# Fitting a helical minibinder to the loops of a cupin domain

The site on this cupin type-2 domain-containing protein, from a Clostridiales bacterium, posed a problem of mixed chemistry. Its loops set proline and aromatic rings beside charged side chains and exposed backbone, so a binder had to cover nonpolar surface without stranding polar groups. All structures and binding effects described here were computed, not measured in a laboratory.

Target sequence: MKELTVYDCLDFPAEEFGGENEVKRYVRLIASPQTTGERRANIVHTTIPAGAVSEGHVHPDADEYIYFDVGGKAVLDGVEYDVPPKGMVHARAGVKHECVNIGSGTLTLLCVFLPSFEPYGAYPRLIERTREYLSENLQVKSQPPDELEGR

Starting binder: NRRLRMLRRILAELREERAEVHQLYEEAEAAGESEEILLEIMIAGNKVFRAILAVEEEIDEEEAKQ

The predicted pose of the binder on its target:
């Protein structure tokens, strides 16, 4: 079985995130225990169009490291920080955080979660779509979701 | 292999616990419990999830010896 070694993240399936009346952001699951078999971390690629905001959220027992390609703003527990181009944000476990696109183009984030965790919300659908993508385009060795995954 | 059988039994028990924690989360969410309570259930679920990952790694390592 072969895994992806070099790839364009934009070829991965994207899921829309954001509220009903907001400009949406696009989330791609690049690595996780449930998709690529990476047990140490979750890696997420996010694109935030101009005018969009990443809603605040909390990962209660995982740290998140967020790379900003062109820079932007981060809000951590209500405190704003300017993030320079190629900058990083470290949101510790339990810290509520938002990423804000303050520019006129697309802001791309690469997010690394440590340790890995099991995401809730729209992520189960993204996991299934990502598994299908990898199965069709790669020879990925992974345990299929077994009887417990659907419970 | 006796070790593999024990590891697989542990994994099955952990997967059952994971399903029970997921059900608890769904029940708590439907009951309108606070965000704090939901986050506490998520933490418990993630601990079970990480135990599953550790046991899966042990199984992979043991199978690789074959």
């Amino acid at each position: 079985m072969k895994e992806l070694t070099v790839y364009d993240c934009l070829d991965f399936p994207a899921e829309e995130f954001g509220g009903e009346n907001e400009v949406k952001r696009y989330v791609r699951l690049i690595a996780s225990p449930q998709t690529t078999g990476e047990r140490r971390a979750n890696i997420v690629h996010t694109t935030i169009p101009a005018g969009a905001v990443s809603e605040g959220h909390v990962h209660p027992d995982a740290d998140e490291y967020i790379y900003f390609d062109v820079g932007g703003k981060a809000v951590l527990d209500g405190v704003e920080y300017d993030v320079p181009p190629k900058g990083m944000v470290h949101a510790r476990a339990g810290v509520k955080h938002e990423c804000v696109n303050i520019g006129s183009g697309t802001l791309t984030l690469l997010c690394v979660f440590l340790p890995s965790f099991e995401p809730y919300g729209a992520y189960p659908r993204l996991i299934e779509r990502t598994r299908e993508y990898l199965s069709e385009n790669l020879q990925v060795k992974s345990q299929p979701p077994d009887e417990l995954e659907g419970r | 292999n006796r070790r593999l059988r024990m590891l697989r039994r542990i994994l099955a028990e952990l997967r059952e616990e994971r399903a029970e924690v997921h059900q608890l989360y769904e029940e708590a969410e439907a009951a309108g419990e606070s965000e704090e309570i939901l986050l506490e259930i998520m933490i418990a679920g993630n601990k079970v999830f990480r135990a599953i990952l550790a046991v899966e790694e042990e199984i992979d390592e043991e199978e690789a010896k074959q």

The 66-residue binder began with R18 and H22 of helix 1 engaging target E118, and Y25 against target Y120. Along helix 2, L39, M42 and I43 covered target P60, while N46 and R50 bonded to target D61 and nearby backbone. Further on, F49 lay against target P33, Q34, F117 and E118, and E56 and D60 paired with target R39.

Each candidate was compared with the parent, the best design up to that point.

## 1. H22->V, L39->H, R50->H

The modelled interaction got weaker. Binder V22 touched target Y120 but could not keep the histidine's hydrogen bond to E118. Binder H39 reached target V58 as well as P60, while H50 gave up the arginine's salt bridge and backbone bond to target D61. The polar losses probably mattered, though no edit was isolated.

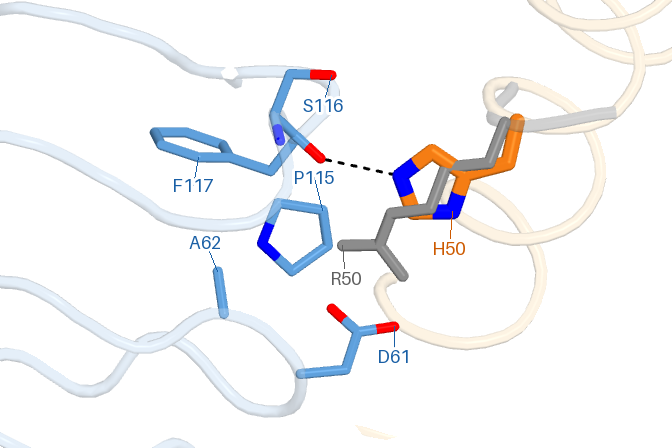
R50->H near target D61, P115 and S116, with the old side chain gray, the new one orange and target residues blue. Only one of the repeated predictions is pictured each time, with dashes for its possible hydrogen bonds; a bond that most other predictions lack is treated as absent in the text.

## 2. R18->Y

This edit was predicted to destabilize the complex. Tyrosine rested against target E118 without the arginine's salt bridge, and binder H22 lost its hydrogen bond to the same glutamate. A bulky neutral ring seemed a poor partner for that carboxylate.

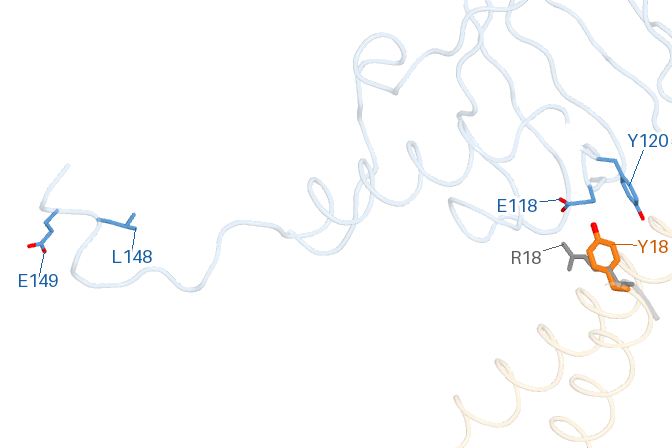
R18->Y beside target E118 and Y120.

## 3. H22->E

Glutamate here weakened the modelled interaction. The hydrogen bond to target E118 disappeared with no steady contact in its place, and binder Y25 came off target Y120. Repulsion between the carboxylates was a plausible cause.

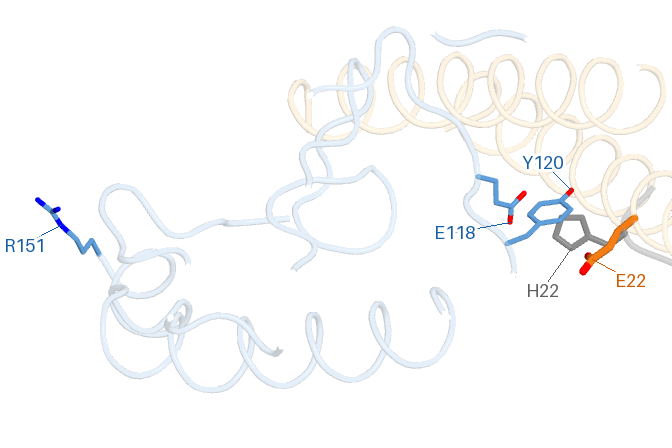
H22->E near target E118 and Y120.

## 4. E16->F, H22->D, L39->Y

Together these were predicted to destabilize the complex severely. No reliable binding arrangement emerged, so new contacts could not be read. Binder E16 had made no steady contact, but the other edits placed an acid near target E118 and a large ring at target P60. Either might have contributed.

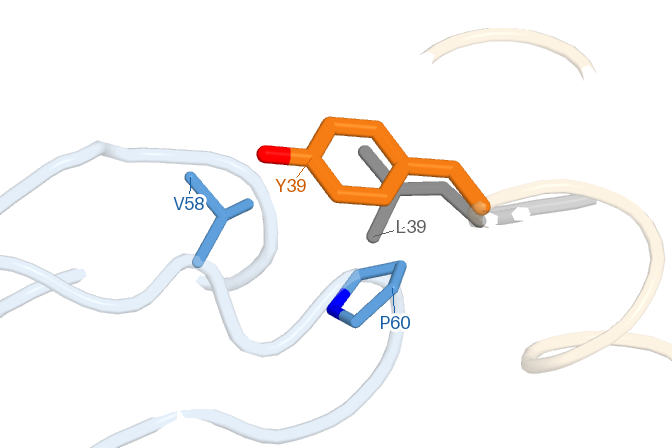
L39->Y by target V58 and P60.

## 5. M42->H, N46->F, E57->K

The modelled interaction became much weaker, and the binder's placement was uncertain. The edits removed the methionine covering target P60 and Y120, removed the amide bonding to target D61 and the E118 backbone, and brought a positive charge near target R39. Their effects could not be separated.

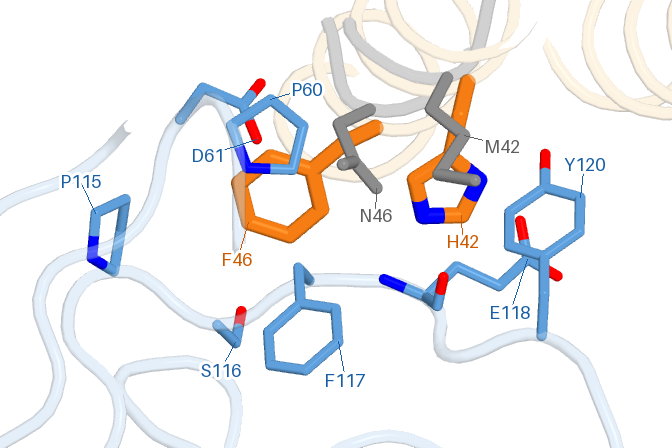
N46->F and M42->H, with the variant laid onto the earlier design's pose, near target P60, D61, F117 and Y120.

## 6. F49->M, R50->M, E57->N

Predicted stability fell. Binder M49 lay along target S116, F117 and E118 but no longer reached P33 or Q34. Binder M50 kept only the contact with target P115, shedding the arginine's polar bonds, and N46 slipped off target F117. A new hydrogen bond from binder N57 to target R39 apparently did not compensate.

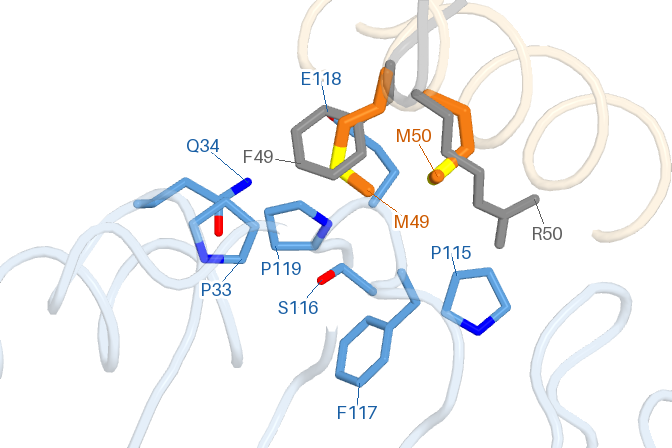
F49->M and R50->M among target P33, Q34, P115, S116 and F117.

## 7. F49->H, E56->L, E57->D

The modelled interaction got stronger, and this candidate became the parent. Binder H49 stayed against target F117 and E118 while hydrogen-bonding to S116 and E118, which phenylalanine's ring cannot do. The salt bridge to target R39 passed from binder position 56 to D57, leaving L56 to lean on target R39 and E149.

The gain came although binder R18 lost its salt bridge and R50 lost its contacts with target P115 and the D61 backbone. Credit belonged to the edits as a set.

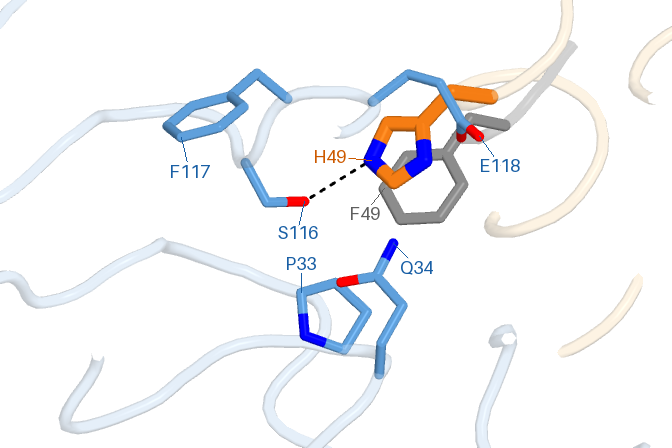
F49->H beside target S116, F117 and E118.

## 8. N46->Y

The larger side chain was predicted to destabilize the complex. Tyrosine spread over target P60, D61, F117, E118 and Y120 and hydrogen-bonded to H59, while binder R50 recovered its lost contacts. However, the asparagine's hydrogen bonds to target D61 and the E118 backbone were gone, suggesting that a compact, well-placed amide was worth more than broad coverage.

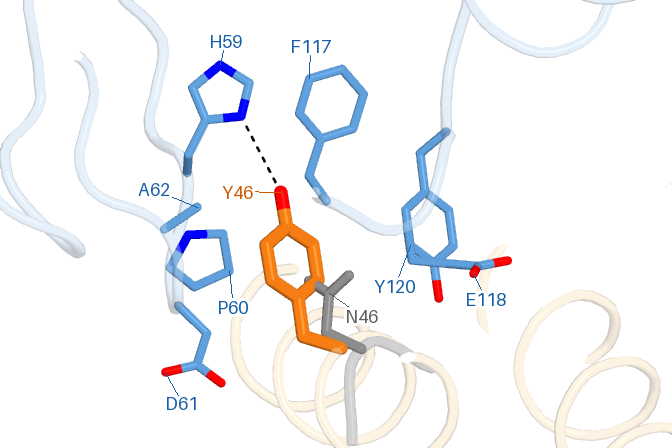
N46->Y among target H59, P60, D61, F117 and E118.

## 9. L56->F

A weaker modelled interaction followed. Phenylalanine still met target R39 but exchanged the leucine's contact with E149 for one with R151, and binder H22 gained packing against target E118. These contacts did not clearly explain the decline.

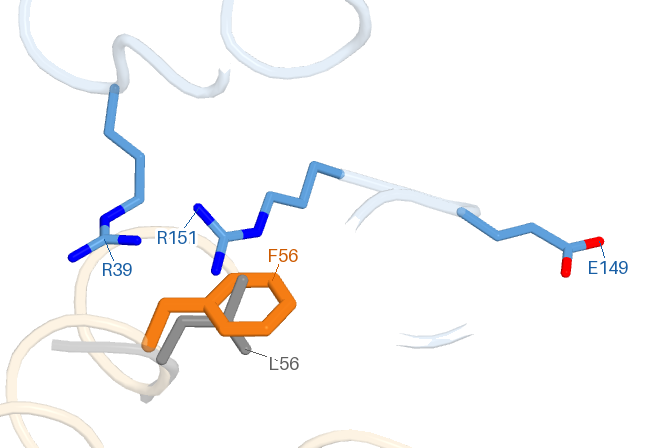
L56->F near target R39, E149 and R151.

## 10. L53->V

This edit was predicted to stabilize the complex and was carried forward. Leucine had touched target P33, R39 and E149, whereas valine touched only R39. Binder H49, a helical turn away, gained packing against target S116, so the shorter side chain may have let the histidine settle closer.

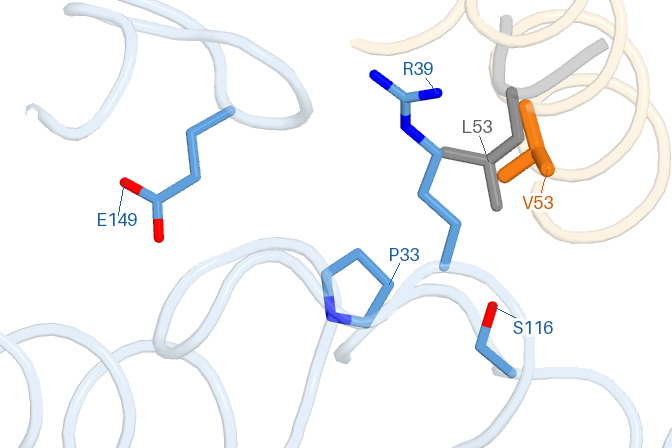
L53->V near target P33, R39 and S116.

## 11. E16->V, E33->A, I43->R

The combination weakened the modelled interaction. Binder positions 16 and 33 had no steady target contact before or after, and R43 lay on target P60 as isoleucine had. Elsewhere in the binder, V21 reached target Y120 and N46 gained a hydrogen bond to target D61, but H49 lost its bond to target E118. That loss may have tipped the balance.

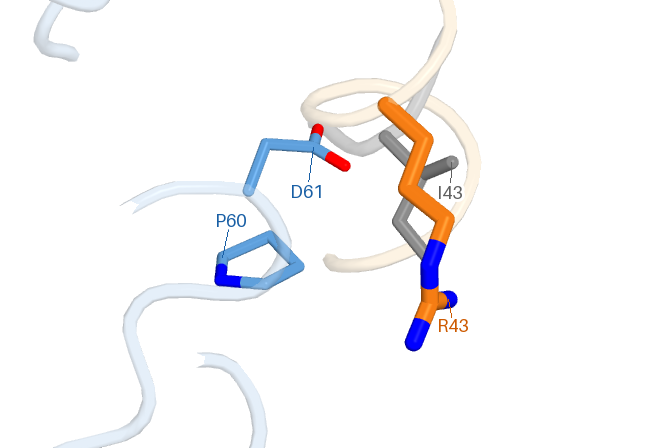
I43->R next to target P60 and D61.

## 12. L24->Q, E26->N, I43->R

The modelled interaction strengthened, making this the new parent. Binder positions 24 and 26 remained without steady target contact, and R43 again rested on target P60. Binder N46 gained its hydrogen bond to target D61, while R50 lost its salt bridge and packing there. Unlike in candidate 11, H49 kept its bond to target E118. Since I43->R appeared in both, it could not be credited alone.

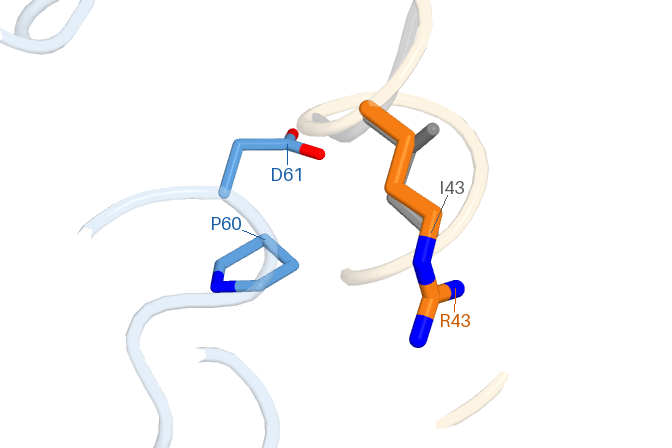
I43->R alongside target P60 and D61.

## 13. M42->L

Leucine was predicted to destabilize the complex. It touched target P60 and Y120 just as methionine had, so the contacts offered no explanation. The flexible, unbranched methionine may simply have fitted better between those rings.

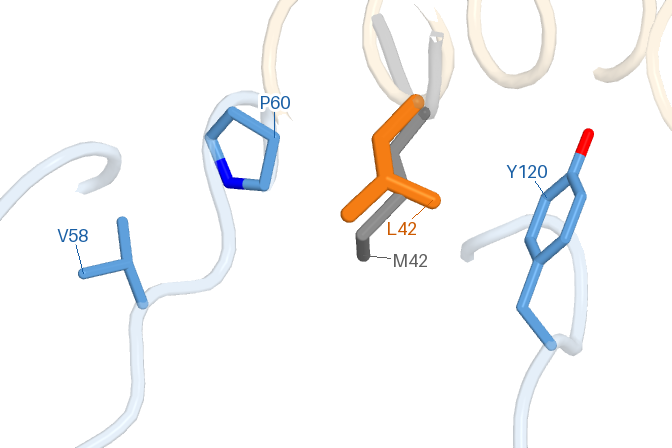
M42->L near target V58, P60 and Y120.

## 14. H49->V

The modelled interaction weakened sharply. Valine touched target E118 and L148, but lost the histidine's hydrogen bonds to S116 and E118 and its packing on P33, S116 and F117. Binder R15 picked up contacts with target E147, E149 and G150, perhaps reflecting a shifted pose. This single edit pointed to H49 as an anchor.

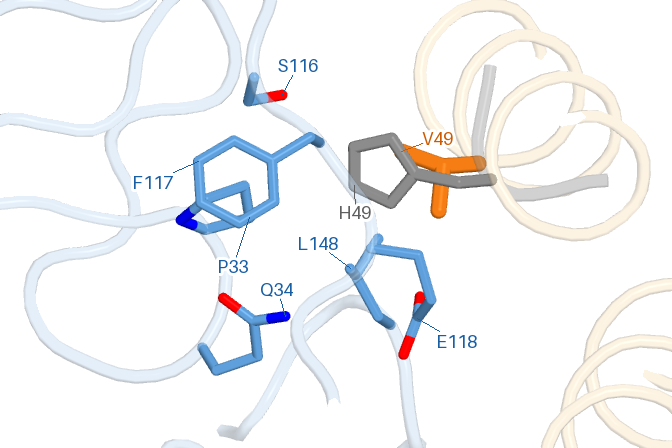
H49->V among target P33, S116, F117, E118 and L148.

## 15. R18->Q, R43->H, N46->R

Predicted stability dropped steeply. Binder Q18 added a hydrogen bond to target E118, H43 stayed on target P60, and V21 reached target Y120. Binder R46, despite its complementary charge, merely touched target D61 and made none of the asparagine's hydrogen bonds, while H49 left target P33. Losing N46 was a likely contributor, consistent with candidate 8.

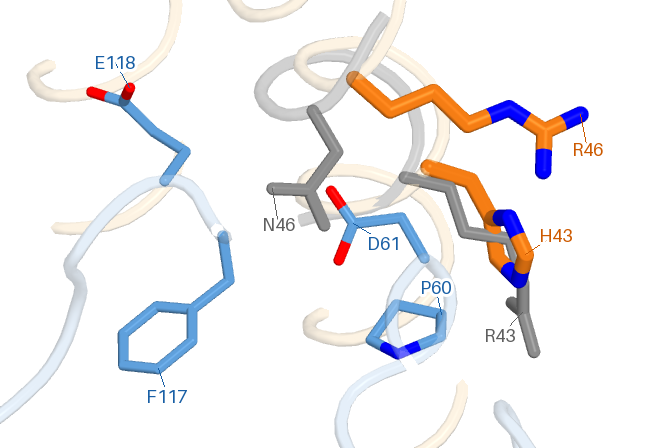
N46->R and R43->H near target P60, D61 and E118.

## 16. R18->W, L39->V, V53->Q

These edits were predicted to destabilize the complex greatly. Binder W18 hydrogen-bonded to target E118, and R43 formed a salt bridge with target D61. However, the shorter binder V39 kept target P60 but lost V58, and Q53 extended to target P33 as H49 withdrew from it. Renewed bulk at position 53 may have crowded the histidine, although that edit was not tested alone.

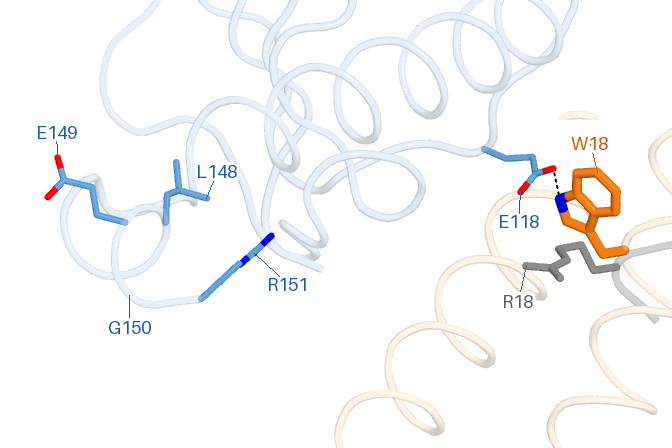
R18->W near target E118, L148 and E149.

## The best design

Candidate 12 was the best overall, carrying L24->Q, E26->N, I43->R, F49->H, L53->V, E56->L and E57->D. Its modelled interaction was far stronger than that of the starting binder, and its interface was predicted with confidence.

Final binder: NRRLRMLRRILAELREERAEVHQQYNEAEAAGESEEILLEIMRAGNKVHRAIVAVLDEIDEEEAKQ

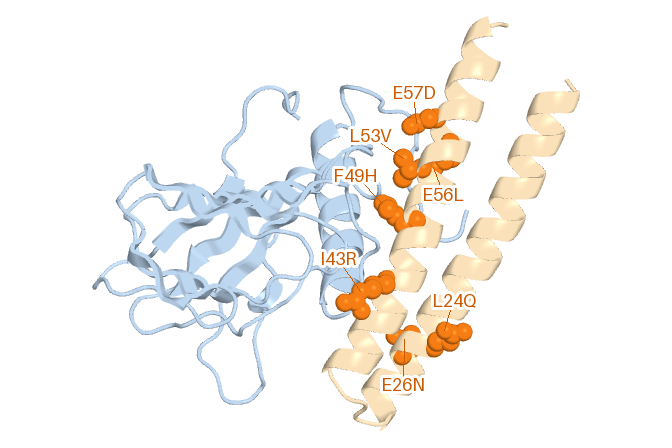
The final complex, with the target pale blue, the binder pale orange and side chains that differ from the start as orange spheres.

## What the predictions favor at this site

At the centre, the predictions favored compact side chains that both pack and hydrogen-bond: binder H49 against target S116, F117 and E118, and binder N46 between target D61 and the E118 backbone. Binder H22 supplied a further bond to E118, with R18 alongside.

Around target V58, P60 and Y120, they favored nonpolar cover from binder L39, M42 and Y25, with R43 also resting on P60. Target R39 was best served by the binder's acidic D57 and D60, flanked by aliphatic V53 and L56. Binder E35 added a salt bridge to target K96, though no edit tested it.

The predictions argued against an acid at binder position 22, tyrosine at 18 or 46, leucine at 42, valine at 49, and extra bulk at 53 or 56. Added contacts repeatedly failed to improve predicted binding when the hydrogen bonds of H22, N46 or H49 were lost.